The target, a UspA-family nucleotide-binding protein from Haloarculaceae: METYDDILLPTDGSKGTEDTVGHALTLARNHDATLHVLYVVDRRRFLAADKETQDDVIEALREQGEVAIDDVTVTAEDAGVTVETAMEEGIPHKTIQKYATNNDVDVVTMGTHGQTGRDRVATLGSVTERVLKGVDVPVLVVNIE

The starting minibinder, 63 residues long: LSPDDFRVFDKKGNPLTVRVTEDGKLEYDLEELKRVGRRIYVNPSPEGAEENIRLFDELMKQI

Folding the sequences together gives this model.
């Protein structure tokens, strides 16, 4: 009944994801679940560049995403967790929500991306807050300090 | 280690009345928890992933 088959871990490669990854892996092991590692190439980060340099920015962002995905994949394989990976371009919270629906994700795990203060709503990035409001499955938010 | 290291929030970010006792059990108002349903958003401390996940799984069983 409470067995999860598919757990989503969105990552942007930012620092502080290590504790979130650790919680996601622990959850996945306990449920014998597949961990979905999703890197979203945030459209806003490369549309800010002039048109002629956007392809170079996209390539750099994709290379960062490959490193982030590889880091999680190695850690997950060492922990005996089945991993599926994806890299998609778009608006992060919309892409996360769509992926969760299309892949029948049972739980989303995210970090706070917080810095100062402990007010989860006030210190959450807009992505985490919008995902919390937009999905219909549990969201485990790991406090990153 | 503090009993307050595990905190539970609703979809709007409001804290729920869920506490971890010193012996590792959850205390909560069952009517409040059932009204929130499956959309429980948990914000555990970053330390102690095994204990945090055990508490998360225990809480989800109550729904």
């Amino acid at each position: 009944m409470e067995t999860y088959d598919d757990i989503l871990l969105p990552t942007d490669g930012s620092k502080g994801t290590e504790d979130t990854v650790g919680h996601a892996l622990t959850l996945a092991r306990n449920h014998d679940a597949t961990l979905h590692v999703l890197y979203v190439v945030d459209r806003r980060r490369f549309l800010a560049a002039d048109k002629e340099t956007q392809d170079d920015v996209i390539e750099a962002l994709r290379e960062q995403g490959e490193v982030a995905i590889d880091d999680v994949t190695v850690t997950a394989e060492d922990a005996g967790v089945t991993v599926e990976t994806a890299m998609e371009e778009g608006i992060p919270h919309k892409t996360i929500q769509k992926y969760a629906t299309n892949n029948d994700v049972d739980v989303v795990t995210m970090g706070t991306h917080g810095q100062t203060g402990r007010d989860r709503v006030a210190t959450l990035g807009s992505v985490t807050e919008r995902v919390l409001k937009g999905v219909d499955v549990p969201v485990l938010v790991v406090n990153i300090e | 280690l503090s009993p307050d290291d595990f905190r539970v929030f609703d979809k709007k970010g409001n804290p729920l009345t869920v506490r971890v006792t010193e012996d590792g059990k959850l205390e909560y108002d069952l009517e409040e928890l059932k009204r929130v349903g499956r959309r429980i958003y948990v914000n555990p401390s970053p330390e102690g992933a095994e204990e945090n996940i055990r508490l998360f799984d225990e809480l989800m069983k109550q729904i």

The site combines a target strand, Val139 to Asn143, with a helix bearing His23, Thr26, Leu27 and His31. Target Tyr4 and Leu132 lie nearby. The binder meets the strand with its fourth strand and the helix with its second helix.

All structures and effects described here come from computational prediction, with nothing measured. Each mutant edits the template, the best binder so far, and is compared with it.

## Mutant 1

Binder Phe56 rests against target Tyr4, Leu27 and Leu140, while Asp57 hydrogen-bonds to target His31. What does F56W/D57F do?

Prediction: The modelled interaction gets weaker, and the binder cannot be placed reliably. Crowding or a lost hydrogen bond could be responsible.

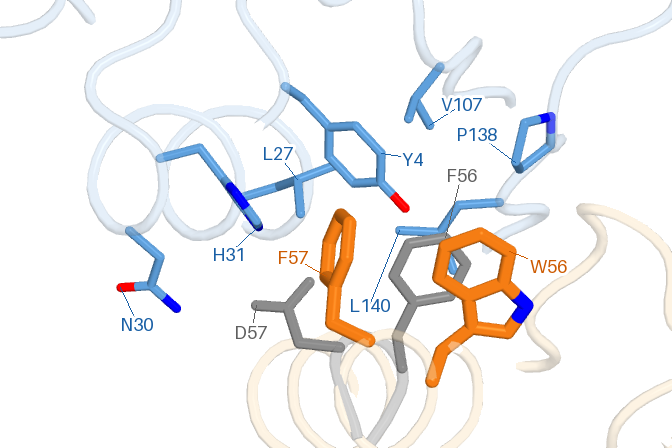
F56W/D57F overlaid on the template's pose near target Tyr4, Leu27 and His31, with old side chains gray, new ones orange and target residues blue. Dashes in these pictures mark polar contacts in a single prediction; the text follows the consensus of the predictions, so the two can differ.

## Mutant 2

Ile40, on the binder's strand, only grazes target Val139. Does I40L matter?

Prediction: It is computed to be neutral, and the template stays. Leucine, similarly sized and hydrophobic, makes the same faint contact.

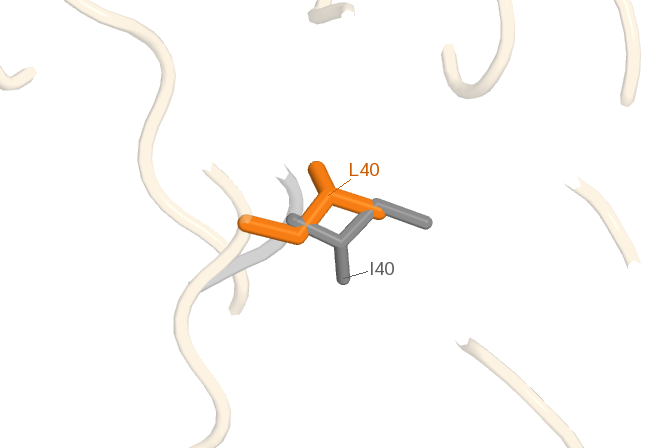
I40L, with no target residue near enough to draw.

## Mutant 3

Binder Asn43 brushes target Val141, Val142 and Asn143. What comes of lengthening it with N43Q?

Prediction: The edit is tolerated but is not kept. Glutamine reaches target Asn143 more fully, to no evident benefit.

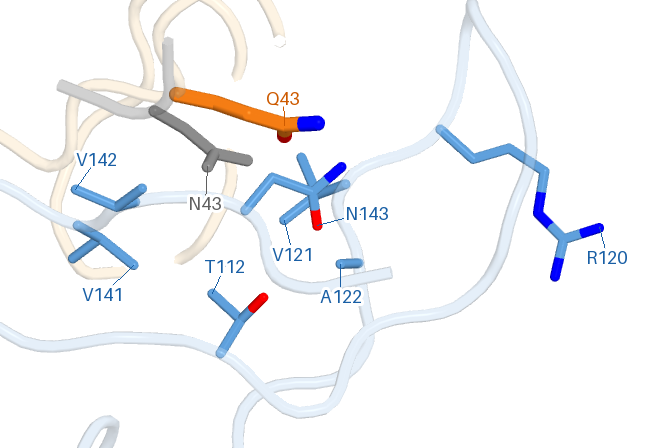
N43Q beside target Val141, Val142 and Asn143.

## Mutant 4

Binder Ile40 and Asn43 both skim the target strand. What happens with I40L/N43Q together?

Prediction: The modelled interaction gets much stronger, and this becomes the template. The binder shifts, Leu40 forms a backbone hydrogen bond with target Val139, and Gln43 makes only light contact. Binder Lys11 now hydrogen-bonds to the backbone of target Leu132, Val135 and Val137. Neither edit helps alone, so the gain probably comes from their jointly reseating the binder.

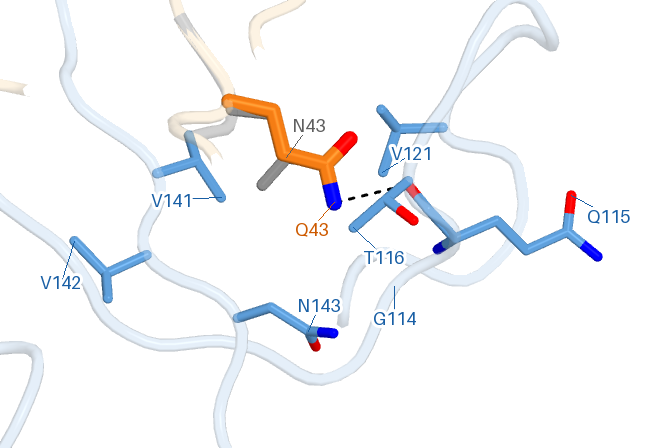
N43Q in the double mutant, near target Val141 and Asn143.

## Mutant 5

Binder Leu40 pairs with target Val139 through its backbone. How does L40M fare?

Prediction: It is computed to be highly unfavorable. Met40 leans on target Leu132, while binder Lys11 loses its bonds to target Leu132 and Val135. The longer side chain may displace the lysine.

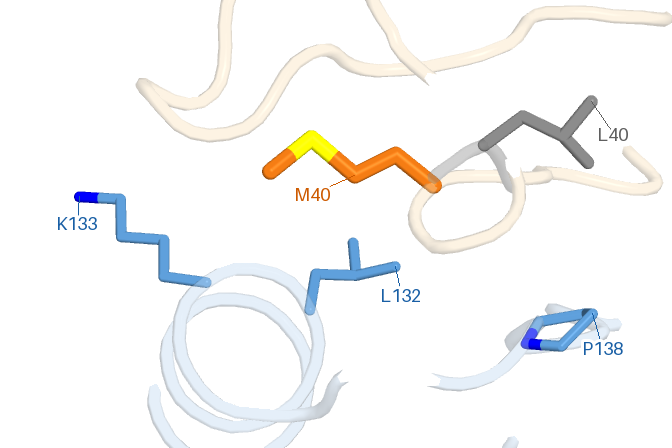
L40M near target Leu132, Lys133 and Pro138.

## Mutant 6

Binder Pro15, in a loop, has no lasting contact, while helical Ile53 lies against target His23, Thr26 and Leu27. What about P15N/I53A?

Prediction: The pair is very damaging. Ala53 loses target His23, Asn15 grazes target Arg120, and binder Lys11 lets go of target Leu132 and Val135. A looser loop or thinner helix packing could be the cause.

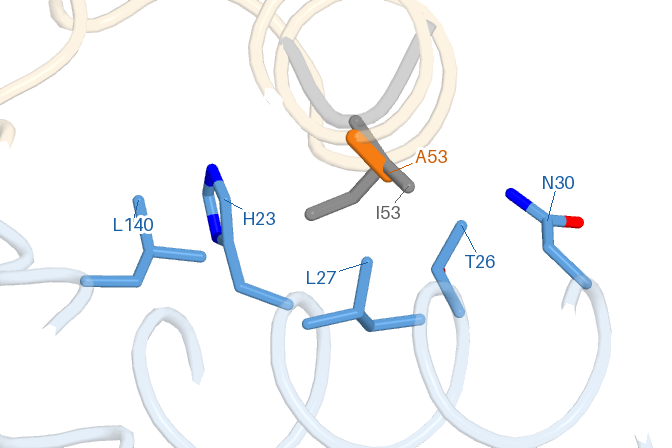
I53A facing target His23, Thr26 and Leu27.

## Mutant 7

Arg7 and Phe9, on the binder's first strand, make no consistent target contact. Does R7F/F9D register?

Prediction: The modelled interaction gets far weaker. Phe7 meets target Arg120, Asp9 finds no partner, and the binder moves, breaking Lys11's bonds to target Leu132 and Val135. Positions outside the interface can apparently influence the pose.

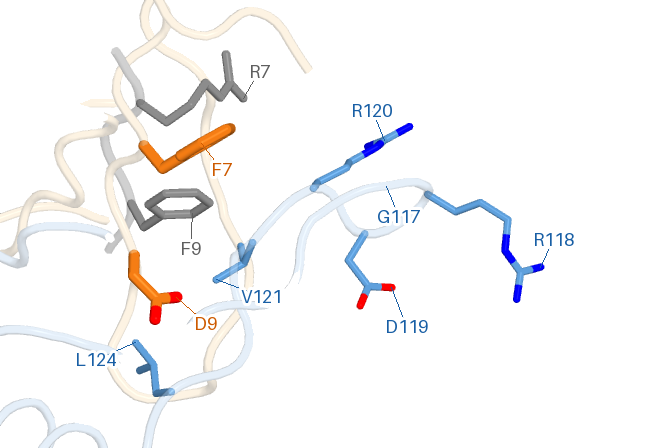
R7F/F9D near target Arg120 and Leu124.

## Mutant 8

Binder Asp57 touches and hydrogen-bonds to target His31. What follows from D57L?

Prediction: Leucine is tolerated, without replacing the template. It contacts target Tyr4, Leu27, Asn30 and His31, perhaps offsetting the lost hydrogen bond with nonpolar packing.

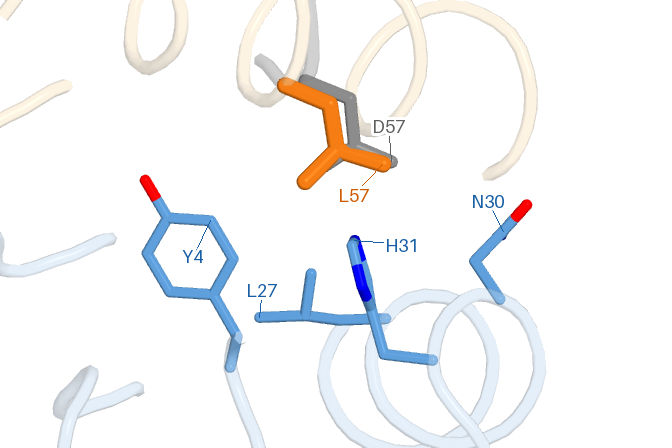
D57L among target Tyr4, Leu27, Asn30 and His31.

## Mutant 9

Pro44, on the binder's strand, contacts target His23, Leu140 and Val142. What is the effect of P44V?

Prediction: It is highly advantageous and joins the template. Val44 retains contact with target Leu140 and Val142, and its backbone bonds to target Val141 and Asn143. Valine supplies the backbone NH that proline lacks, which likely extends the strand pairing.

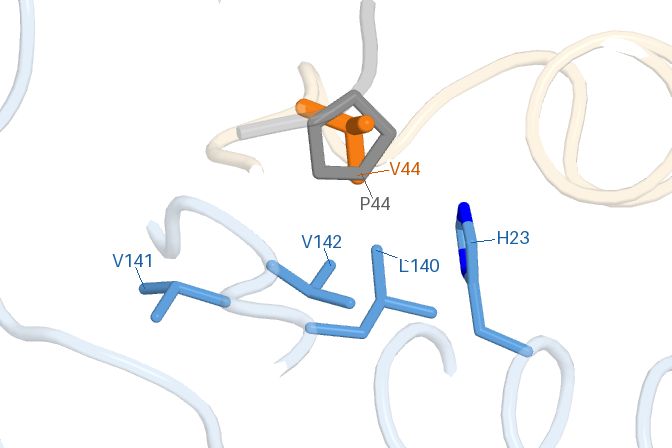
P44V beside target Leu140, Val141 and Val142.

## Mutant 10

Binder Pro46 sits in a loop against target Asp19 and Asn143, and helical Asn52 hydrogen-bonds to target His23. Where does P46I/N52R lead?

Prediction: The pair is computed to be unfavorable. Ile46 contacts target Asp19 and Val142, but Arg52 scarcely meets His23. Losing that hydrogen bond, or proline's rigidity, may explain it.

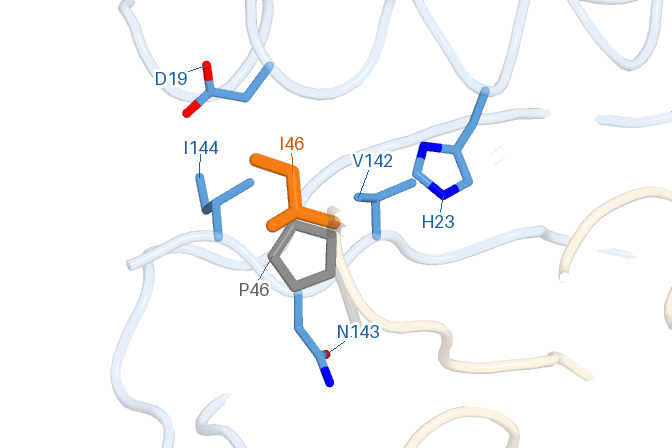
P46I near target Asp19, Val142 and Asn143.

## Mutant 11

Binder Arg7 has no regular partner, whereas Ile53 touches target His23, Thr26 and Leu27. What does R7E/I53V change?

Prediction: The modelled interaction holds level, and the template stays. Glu7 remains off the interface, and Val53 keeps target Thr26 and Leu27, suggesting that a smaller branched side chain suffices.

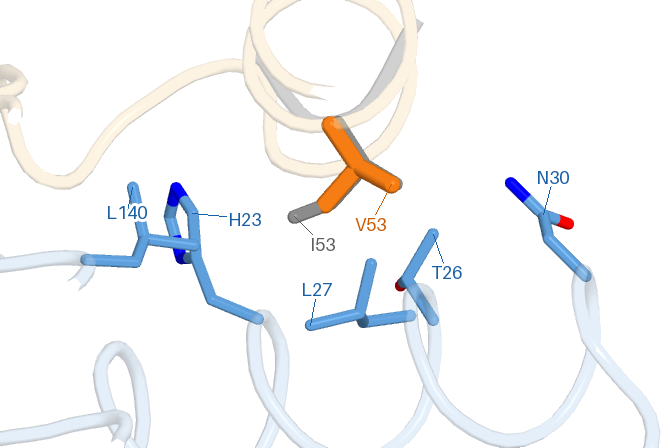
I53V facing target His23, Thr26 and Leu27.

## Mutant 12

Met60, on the binder's helix, covers target Tyr4 and Pro138. How does M60L compare?

Prediction: It is computed to be neutral and is not adopted. Leucine covers the same residues, so either hydrophobic side chain seems adequate.

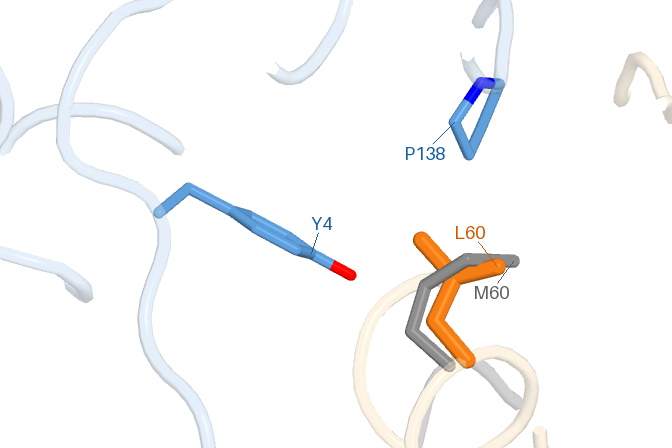
M60L beside target Tyr4 and Pro138.

## Mutant 13

Tyr41, on the binder's strand, lies across target Leu124, Leu132 and Val139. What happens with Y41M?

Prediction: The edit is tolerated, leaving the template unchanged. Met41 contacts target Leu132 and Val141, so this nonpolar patch appears not to require a ring.

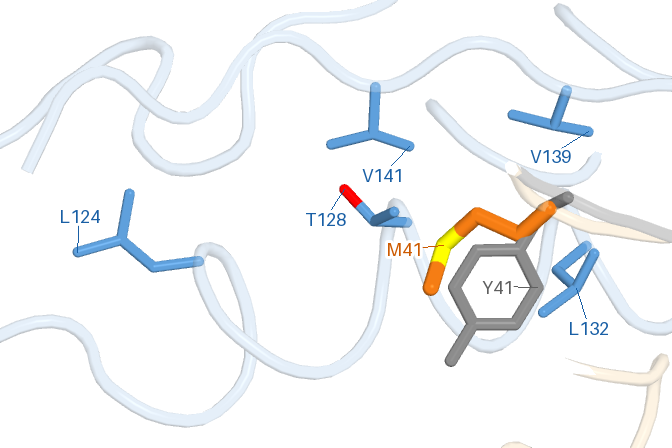
Y41M among target Leu124, Leu132, Val139 and Val141.

## Mutant 14

Binder Gln43 touches target Val141 and hydrogen-bonds to Asn143, while binder Val44 pairs with that strand and contacts its Leu140 and Val142. What of Q43T/V44G?

Prediction: The modelled interaction gets weaker. Thr43 keeps only Val141, and Gly44 preserves the pairing but has no side chain to bury. Binder Phe56 also loses target Leu140, making reduced packing a plausible cause.

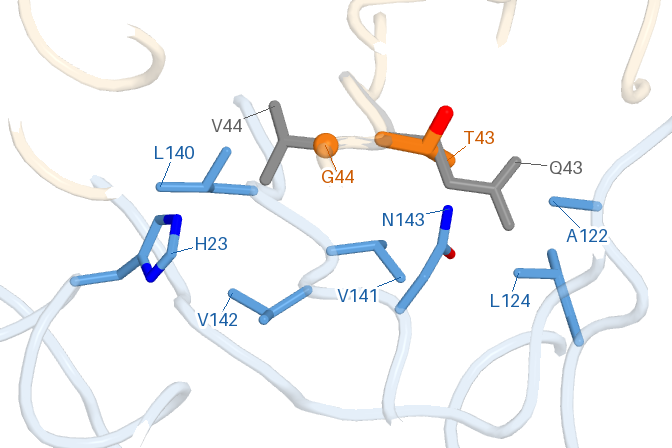
Q43T/V44G along target Leu140 to Asn143.

## Mutant 15

Binder Glu27, on the third strand, lacks a stable contact, and Gln43 engages target Val141 and Asn143. How does E27I/Q43L do?

Prediction: The pair is tolerated but not carried forward. Ile27 stays unengaged, and Leu43 touches the same residues as glutamine, whose hydrogen bond therefore looks dispensable.

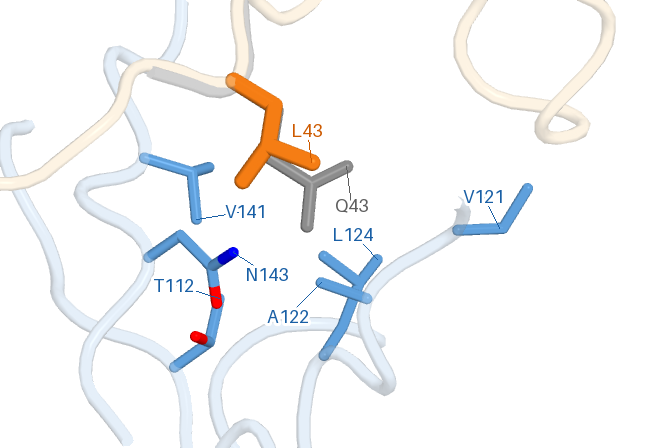
Q43L beside target Val141 and Asn143.

## Mutant 16

Binder Phe56 nestles among target Tyr4, Leu27, Val107, Pro138 and Leu140. What does F56E bring?

Prediction: It is severely damaging, and no dependable pose emerges. Burying a charge in this hydrophobic pocket is probably costly, as is removing the ring.

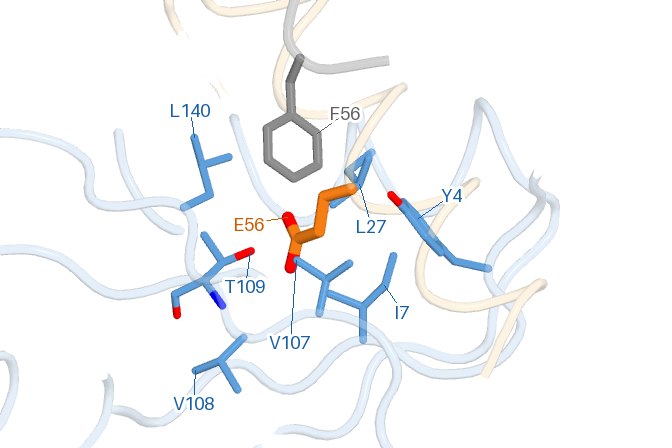
F56E overlaid on the template's pose near target Tyr4, Leu27, Val107 and Leu140.

## Mutant 17

Binder Leu40 and Val44 both pair with the target strand, and Val44 also touches its Leu140 and Val142. What results from L40Q/V44T?

Prediction: The pair is computed to be strongly unfavorable. Gln40 loses the bond to target Val139, Thr44 keeps its pairing but loses its packing, and binder Lys11 releases target Leu132 and Val137. Added polarity at either position may be responsible.

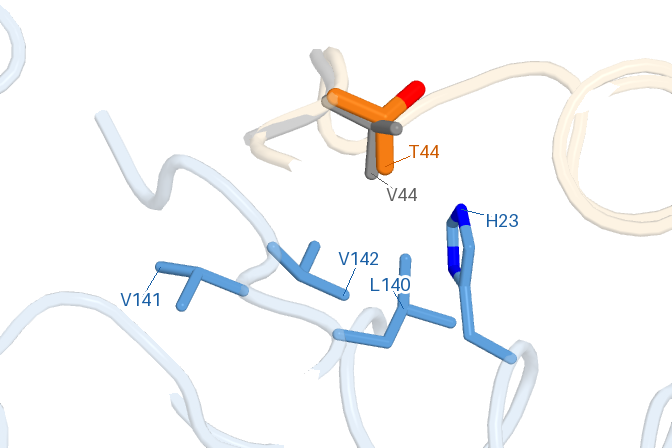
V44T near target Leu140, Val141 and Val142.

## Mutant 18

Binder Gln43 meets target Val141 and Asn143, and Phe56 fills the pocket around target Leu27 and Leu140. How does Q43Y/F56I turn out?

Prediction: The modelled interaction weakens. Tyr43 keeps glutamine's contacts and adds target Leu124, but Ile56 reaches only Leu140. An underfilled pocket is the likelier cause, though neither edit is tested alone.

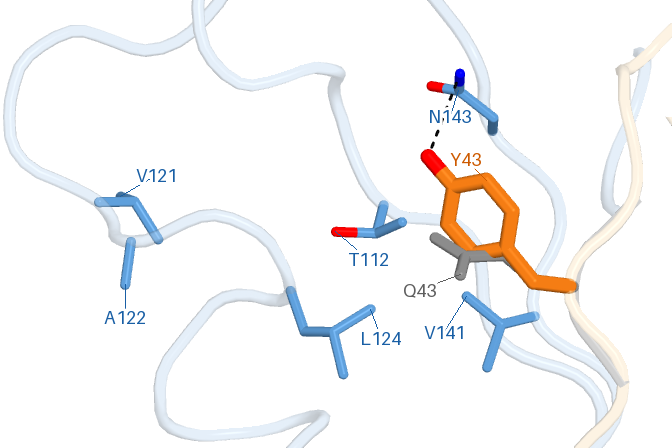
Q43Y near target Leu124, Val141 and Asn143.

## What the target wants

The best design overall is mutant 9, carrying I40L/N43Q/P44V: LSPDDFRVFDKKGNPLTVRVTEDGKLEYDLEELKRVGRRLYVQVSPEGAEENIRLFDELMKQI

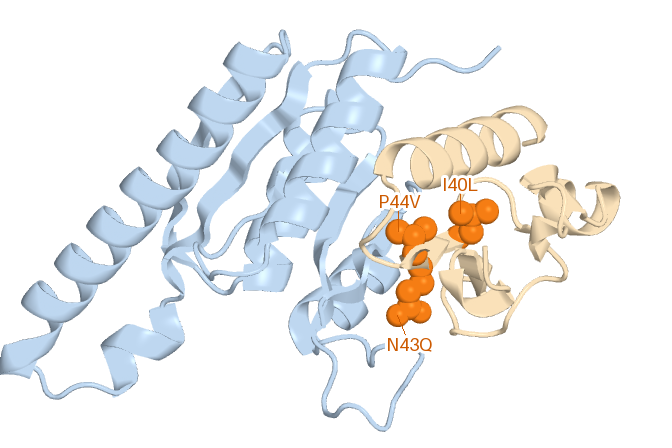
The final complex, with the target pale blue, the binder pale orange and the I40L/N43Q/P44V side chains as orange spheres.

The predictions favor a binder strand whose backbone at positions 40, 42 and 44 pairs with target Val139, Val141 and Asn143. Position 44 does best with a free backbone NH and a nonpolar side chain, as in valine. Leu40 helps when introduced with Gln43, in a pose that lets binder Lys11 reach the target backbone. Several of the largest predicted losses coincide with disruption of that lysine's bonds.

On the binder's helix, the predictions favor phenylalanine at 56 for the hydrophobic pocket, a branched nonpolar residue at 53, and possibly Asn52 for target His23. Positions 41, 43, 57 and 60 accept the methionine or leucine tried there. The predictions argue against charge at 56, methionine at 40 and proline at 44. Less certainly, since the evidence comes from paired edits, they also discourage resizing Phe56 or placing polar side chains at 40 and 44.